User: The target is a TIR domain-containing protein from Alphaproteobacteria.

Target sequence: MGAHVFLSYASADRALADEITRSLGEAGLTVTRPDTIAAPTDGPSLDALKTALTNADVMIAIVPPTGTPGSNNVSFEVGAADALDKPVVAVTNDVSDAIDFGRFQPVSAKDLPDLVRHVRALLKGQ

Starting minibinder: SKEEKIAKNKREYFESMVKMMRSALDKLKKKVKDDKGSKEVDELSKELDKFADKNAGSKDPDFKELFKLNRSVFKLLLEILPN

This is the structural model for those sequences.
Amino acid sequence: MGAHVFLSYASADRALADEITRSLGEAGLTVTRPDTIAAPTDGPSLDALKTALTNADVMIAIVPPTGTPGSNNVSFEVGAADALDKPVVAVTNDVSDAIDFGRFQPVSAKDLPDLVRHVRALLKGQ
Amino acid sequence: SKEEKIAKNKREYFESMVKMMRSALDKLKKKVKDDKGSKEVDELSKELDKFADKNAGSKDPDFKELFKLNRSVFKLLLEILPN
């Protein structure tokens, strides 16, 4: 299949990101994740982000990010993916807290098989 | 209430996006090498500031326009940054 997913998440959401990565891998999807262990205050390298998103077929973002308000890299990464016309799937632990990003579709983190089905449907529609 | 929590989350997400866009424009300003690019950065920075002021304190900030501005910021990044 060869489809690539960029998974954007704040470091405090790593456990959920690991679960999502595992589920996507079992479905045959390749997952690229930003390195969050040495996160600078200004976010990821703009060149690294551009490369990762250019290679990706879809972005998944865990929103809202767990942690303090200073953990904002997910927000910018969603906007960058949107600017590159990449499909974005917003994943949330509580759908009622989901933010309307216009064309983005919120999906519950409570049902990972449903998330995988959603991602595959988006990829098929390309 | 649930409605108050949703409004708070929307406000926080909106402000965090604006902050990240300003940071990106500041980085672009340091890297831009010609007058055309410098003017484009300045113009977009002014537009972002006006937009942020217009939406200051709003319970329902304009996310549609926010994403349009973010697209403009990123397209300018692609124009100015090599490769």
């Amino acid at each position: 299949m060869g489809a690539h997913v960029f998974l954007s998440y704040a470091s405090a959401d790593r456990a959920l990101a690991d679960e999502i990565t595992r589920s996507l891998g079992e479905a045959g999807l390749t997952v690229t994740r930003p390195d969050t262990i040495a996160a600078p205050t200004d976010g990821p390298s703009l060149d690294a982000l551009k490369t990762a998103l250019t290679n990706a077929d879809v972005m998944i973002a865990i929103v809202p990010p767990t942690g303090t308000p200073g953990s904002n890299n997910v927000s910018f990464e969603v906007g960058a993916a949107d600017a590159l016309d990449k499909p974005v799937v917003a994943v949330t632990n509580d759908v009622s807290d989901a933010i309307d990003f216009g064309r983005f579709q919120p999906v519950s983190a409570k049902d990972l098989p449903d998330l995988v089905r959603h991602v595959r449907a988006l990829l098929k529609g390309q | 209430s649930k409605e108050e929590k949703i409004a708070k989350n929307k406000r926080e997400y909106f402000e965090s996006m604006v902050k990240m866009m300003r940071s990106a424009l500041d980085k672009l300003k340091k890297k831009v090498k010609d007058d055309k690019g410098s003017k484009e950065v300045d113009e977009l920075s002014k537009e972002l500031d006006k937009f942020a002021d217009k939406n200051a304190g709003s319970k329902d900030p304009d996310f549609k326009e926010l994403f349009k501005l973010n697209r403009s910021v990123f397209k300018l990044l692609l124009e100015i940054l090599p490769n």

All structures and binding changes here are computed predictions, not laboratory measurements. Should the binder mutations Y13R/F67R go into affinity maturation?

Expert: Optional; predicted binding seems unaffected, so the starting design remains the baseline. Both aromatic rings give up their packing around target F101, but in a shifted pose R13 forms a salt bridge with target D100, which may help compensate.

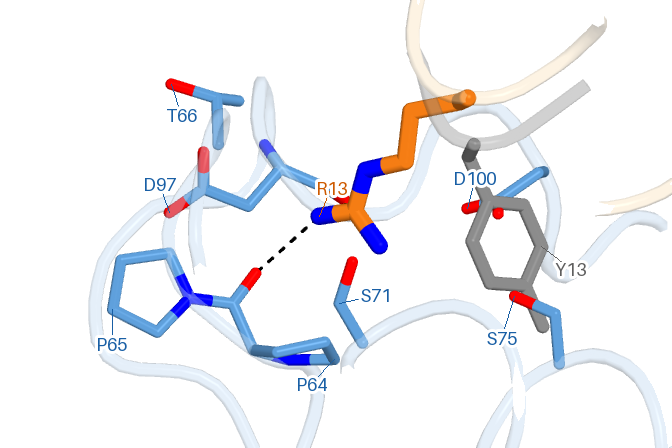
Y13R near target P64, D97 and D100, with the old side chain gray, the new one orange and target residues blue. In every panel, a dashed line is a polar contact in that particular model; a bond that most other predictions lack is treated as absent in the text.

User: Is binding preserved in the F74L/K75N mutant?

Expert: No, it's predicted to fall. Binder F74 rests against target A80 and A83, while K75 only grazes A83. The mutant cannot be placed reliably; perhaps leucine covers those small alanines less well.

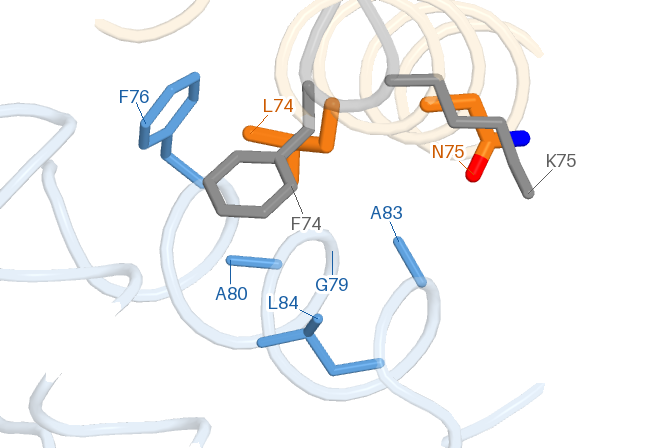
F74L/K75N near target A80 and A83.

User: Does Y13A/R71E hold the target more firmly than the baseline?

Expert: No, less firmly in the prediction, with no dependable pose. Alanine removes the ring lying against target I99 and F101, and glutamate reverses a charge paired with target D82 and D85. Either could be responsible.

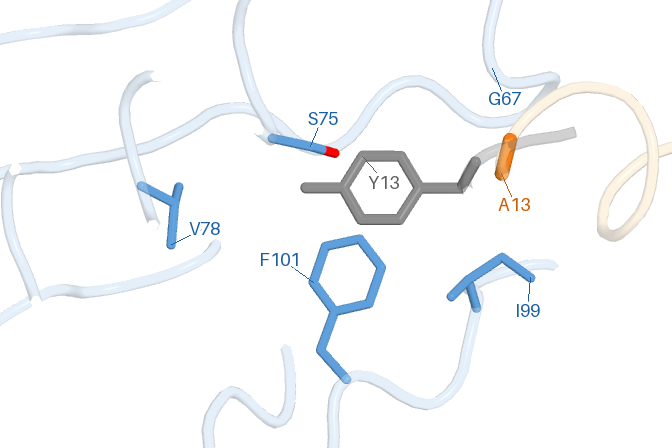
Y13A near target I99 and F101.

User: How's binding affected by K5L/F74D?

Expert: Negatively, as modelled, and the pose is uncertain. Binder K5 has no stable target contact, so the likelier cause is putting a charge where F74 covers target A80 and A83.

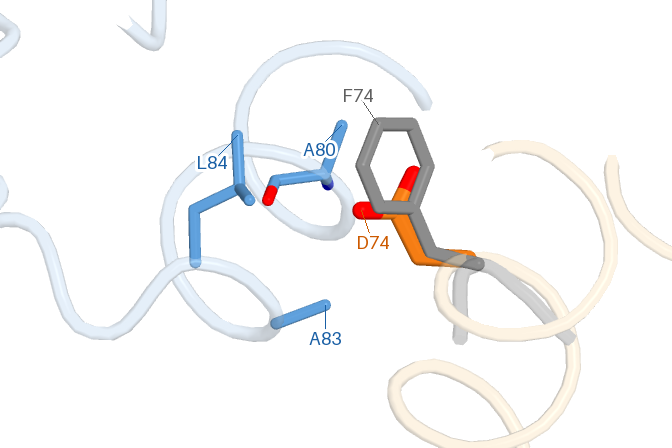
F74D, overlaid on the baseline pose, near target A80, A83 and L84.

User: If Y13R/F63L were built, would it beat the baseline?

Expert: Probably not; they're predicted to be even. Both original rings touch target I99. Instead, R13 hydrogen-bonds to the target's P64 backbone and L63 meets target D100, apparently a fair exchange.

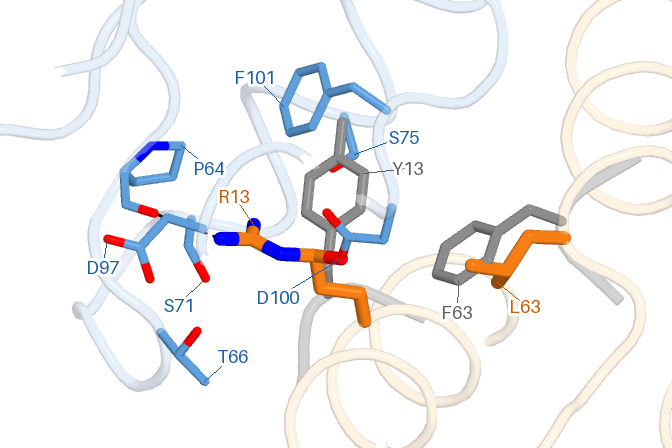
Y13R/F63L near target P64 and D100.

User: Should K5E/F67H go into affinity maturation?

Expert: Optional; modelled binding seems unchanged. Position 5 still makes no lasting contact. H67 trades packing against target V78, F101 and F104 for a hydrogen bond to the target's D100 backbone, and the pose shifts.

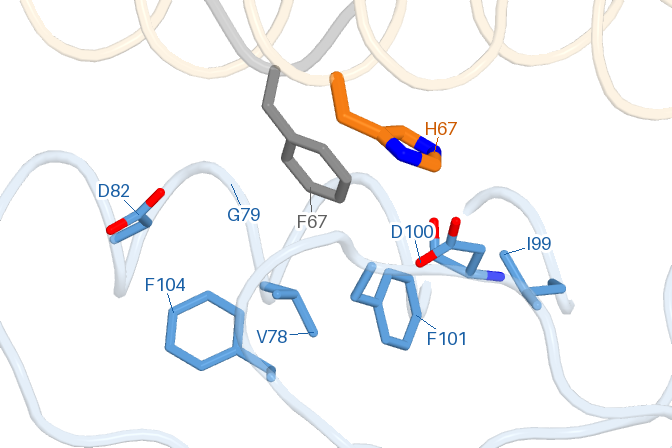
F67H near target V78, D100 and F101.

User: Is binding preserved with K19R/L77V?

Expert: Yes, it's predicted to be essentially preserved. Neither side chain at 19 engages the target steadily. The shorter V77 keeps target L46 but loses F76, while in the shifted pose binder Y13 hydrogen-bonds to target S75.

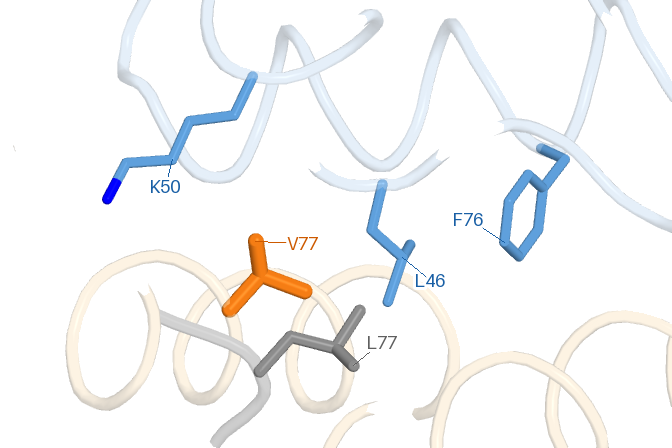
L77V near target L46 and F76.

User: I'm curious whether K19Q/A24V grips the target more firmly.

Expert: No, just as firmly, by prediction. Binder A24 only brushes target F76, whereas valine nestles against both L46 and F76. However, the pose moves and binder F63 leaves target I99, possibly cancelling any gain.

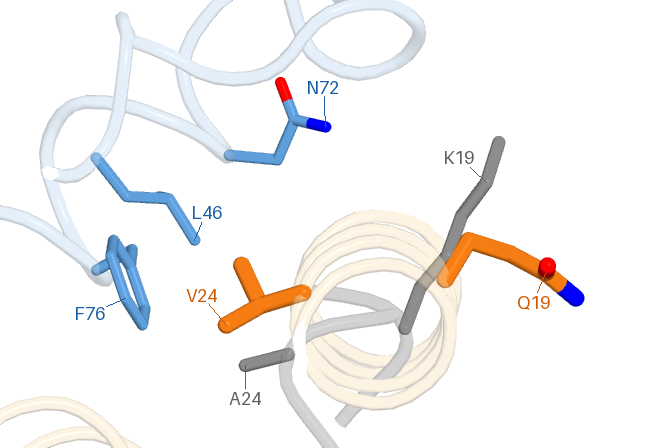
K19Q/A24V with target L46, N72 and F76.

User: How's binding affected by S16D/M20E?

Expert: It isn't, really, in the prediction. Position 16 stays at the margin of the interface. E20 lies against the target's polar N72, which may offset losing methionine's contact with target F76.

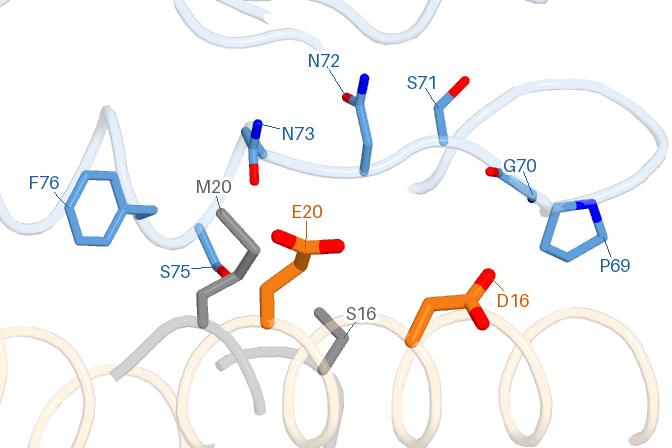
S16D/M20E near target S71, N72 and F76.

User: Would F67L/F74M, once built, outdo the baseline?

Expert: Probably not; a tie is expected. L67 keeps target F101 but loses V78 and F104. M74 lies along target F76, G79 and A80, suggesting that a long, flexible hydrophobic side chain can replace this ring.

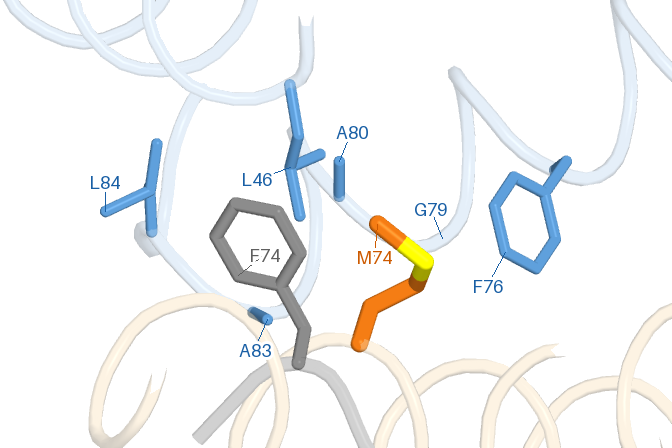
F74M near target F76, G79 and A80.

User: Does I6L/R71A belong in the maturation round?

Expert: No; it seems to undermine predicted binding, leaving no trustworthy pose. Binder I6 hardly reaches target S96, so the likelier cost is removing R71's salt bridges to target D82 and D85.

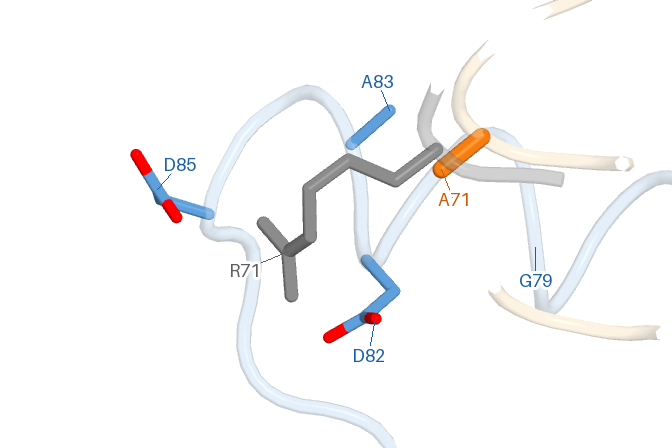
R71A near target D82 and D85.

User: Does binding survive M20L/R71K?

Expert: Yes, essentially intact as modelled. L20 retains target F76, and K71 keeps the salt bridge to target D82, though not D85. Beside the alanine and glutamate mutants, this suggests that positive charge is what matters at 71.

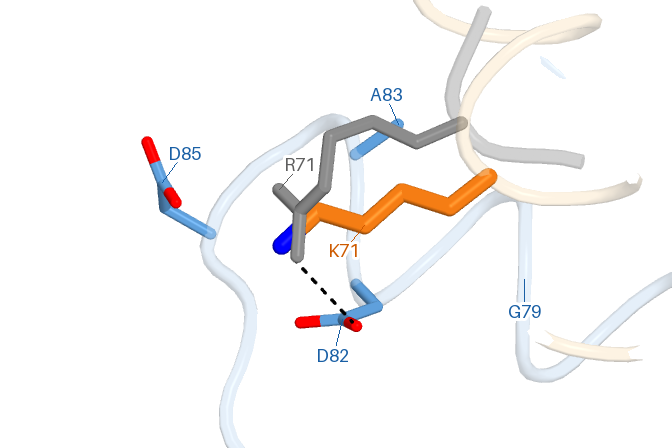
R71K near target D82 and D85.

User: Does M17D/L77V leave the target more firmly bound?

Expert: Yes, far more firmly in the prediction, and it becomes the baseline. D17 keeps methionine's contact with target S75 and adds a hydrogen bond to the target's F76 backbone. That lies near the start of a helix, where backbone NH groups often welcome a carboxylate. V77 again keeps target L46 and loses F76.

Elsewhere, binder N9 and K10 engage target T66, while R71 loses its bonds to target D85 and the D82 backbone. Since L77V changes little alongside K19R, M17D is the likelier driver, although it is never tested alone.

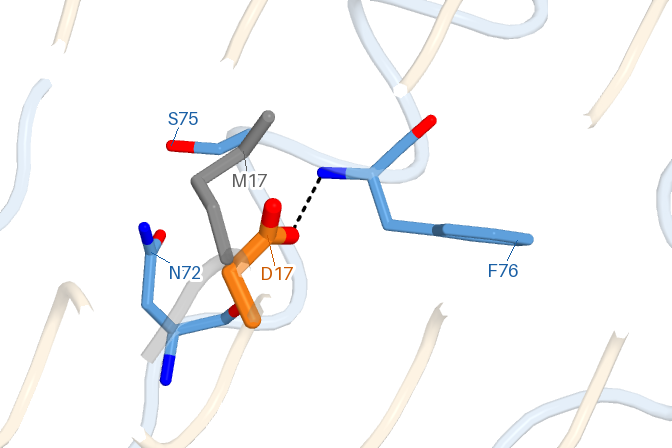
M17D near target N72, S75 and F76.

User: What does V77E/L78R do to binding?

Expert: It sharply lowers predicted binding, and no reliable pose emerges. Binder V77 touches target L46, and L78 lies against target K50, A83 and L84. Charges probably suit this largely hydrophobic patch poorly, and arginine may also repel K50.

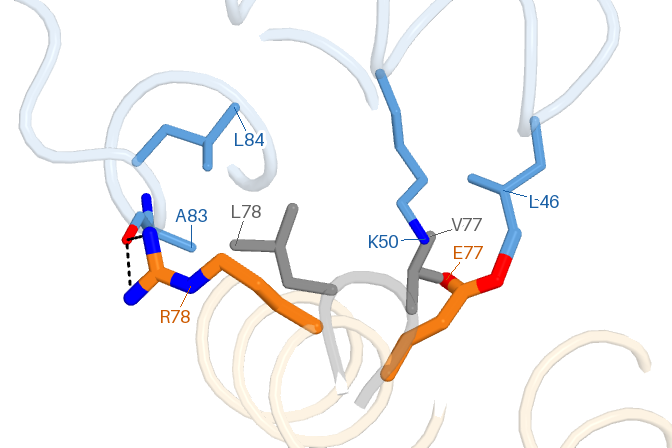
V77E/L78R near target L46, K50 and L84.

User: Assuming N9I/A24T were built, would it beat the baseline?

Expert: Probably not; it's predicted to fall short. T24 retains target L46 and F76, but isoleucine cannot reproduce N9's hydrogen bond to the target's T66 backbone. Binder Y13 also loses its bonds to the backbone of target P65 and T68, so a looser hold on that loop is a plausible cause.

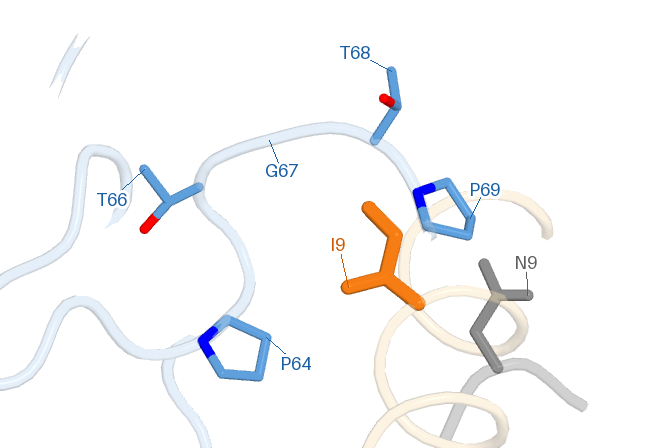
N9I near target T66, T68 and P69.

User: Should K64A/N70I go into affinity maturation?

Expert: No; it seems to weaken modelled binding. A64 loses contact with target G102, and I70 swaps a hydrogen bond to the target's S75 backbone for packing. Binder Y13 also loses contacts with target T68, G70 and S71. These losses apparently outweigh binder R71's restored bonds to target D82 and D85.

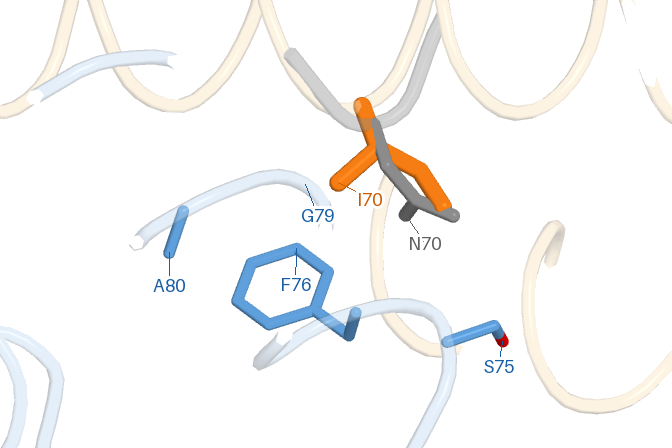
N70I near target S75, F76 and G79.

User: Is binding preserved in the K31R/L66E mutant?

Expert: Preserved and improved, according to the prediction, so this becomes the baseline. Binder K31 has no steady partner, whereas R31 forms a salt bridge with target D47. Position 66 only skims target S75 either way. The bridge is a plausible contributor, as is binder L28's new contact with target L46, but neither mutation is tested separately.

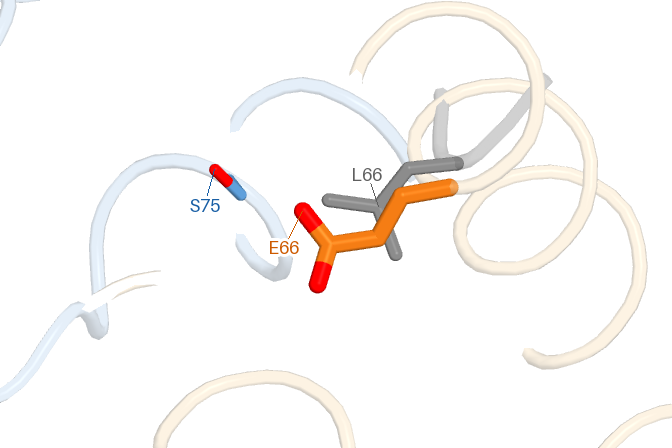
L66E near target S75.

User: Which design is best overall?

Expert: The one carrying M17D/K31R/L66E/L77V, predicted to bind far better than the start, with a confidently modelled interface.

Final sequence: SKEEKIAKNKREYFESDVKMMRSALDKLKKRVKDDKGSKEVDELSKELDKFADKNAGSKDPDFKEEFKLNRSVFKLVLEILPN

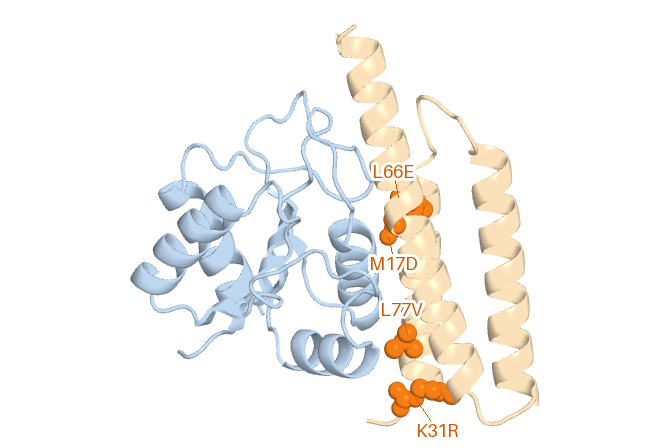
The whole final complex, with the target pale blue, the binder pale orange and the mutated side chains as orange spheres.

User: What does this target want from a binder?

Expert: The predictions favor hydrophobic packing combined with well-placed hydrogen bonds to the target's backbone, though paired mutations make each position's role an inference. On the binder's first helix, N9, Y13 and S16 bond to the target loop spanning P65 to N72, and D17 bonds to target F76.

They favor nonpolar side chains at binder 20, 24, 74, 77 and 78, covering target L46, F76, A80, A83 and L84. Alongside these, they favor positive charge at 71 facing target D82, and arginine at 31 facing target D47. Binder 63 and 67 contact the target but tolerate substitution, and 20 even accepts glutamate.

The predictions argue against aspartate and possibly leucine at 74, charges at 77 and 78 together, removing the positive charge at 71, and replacing the asparagines at 9 or 70 with isoleucine.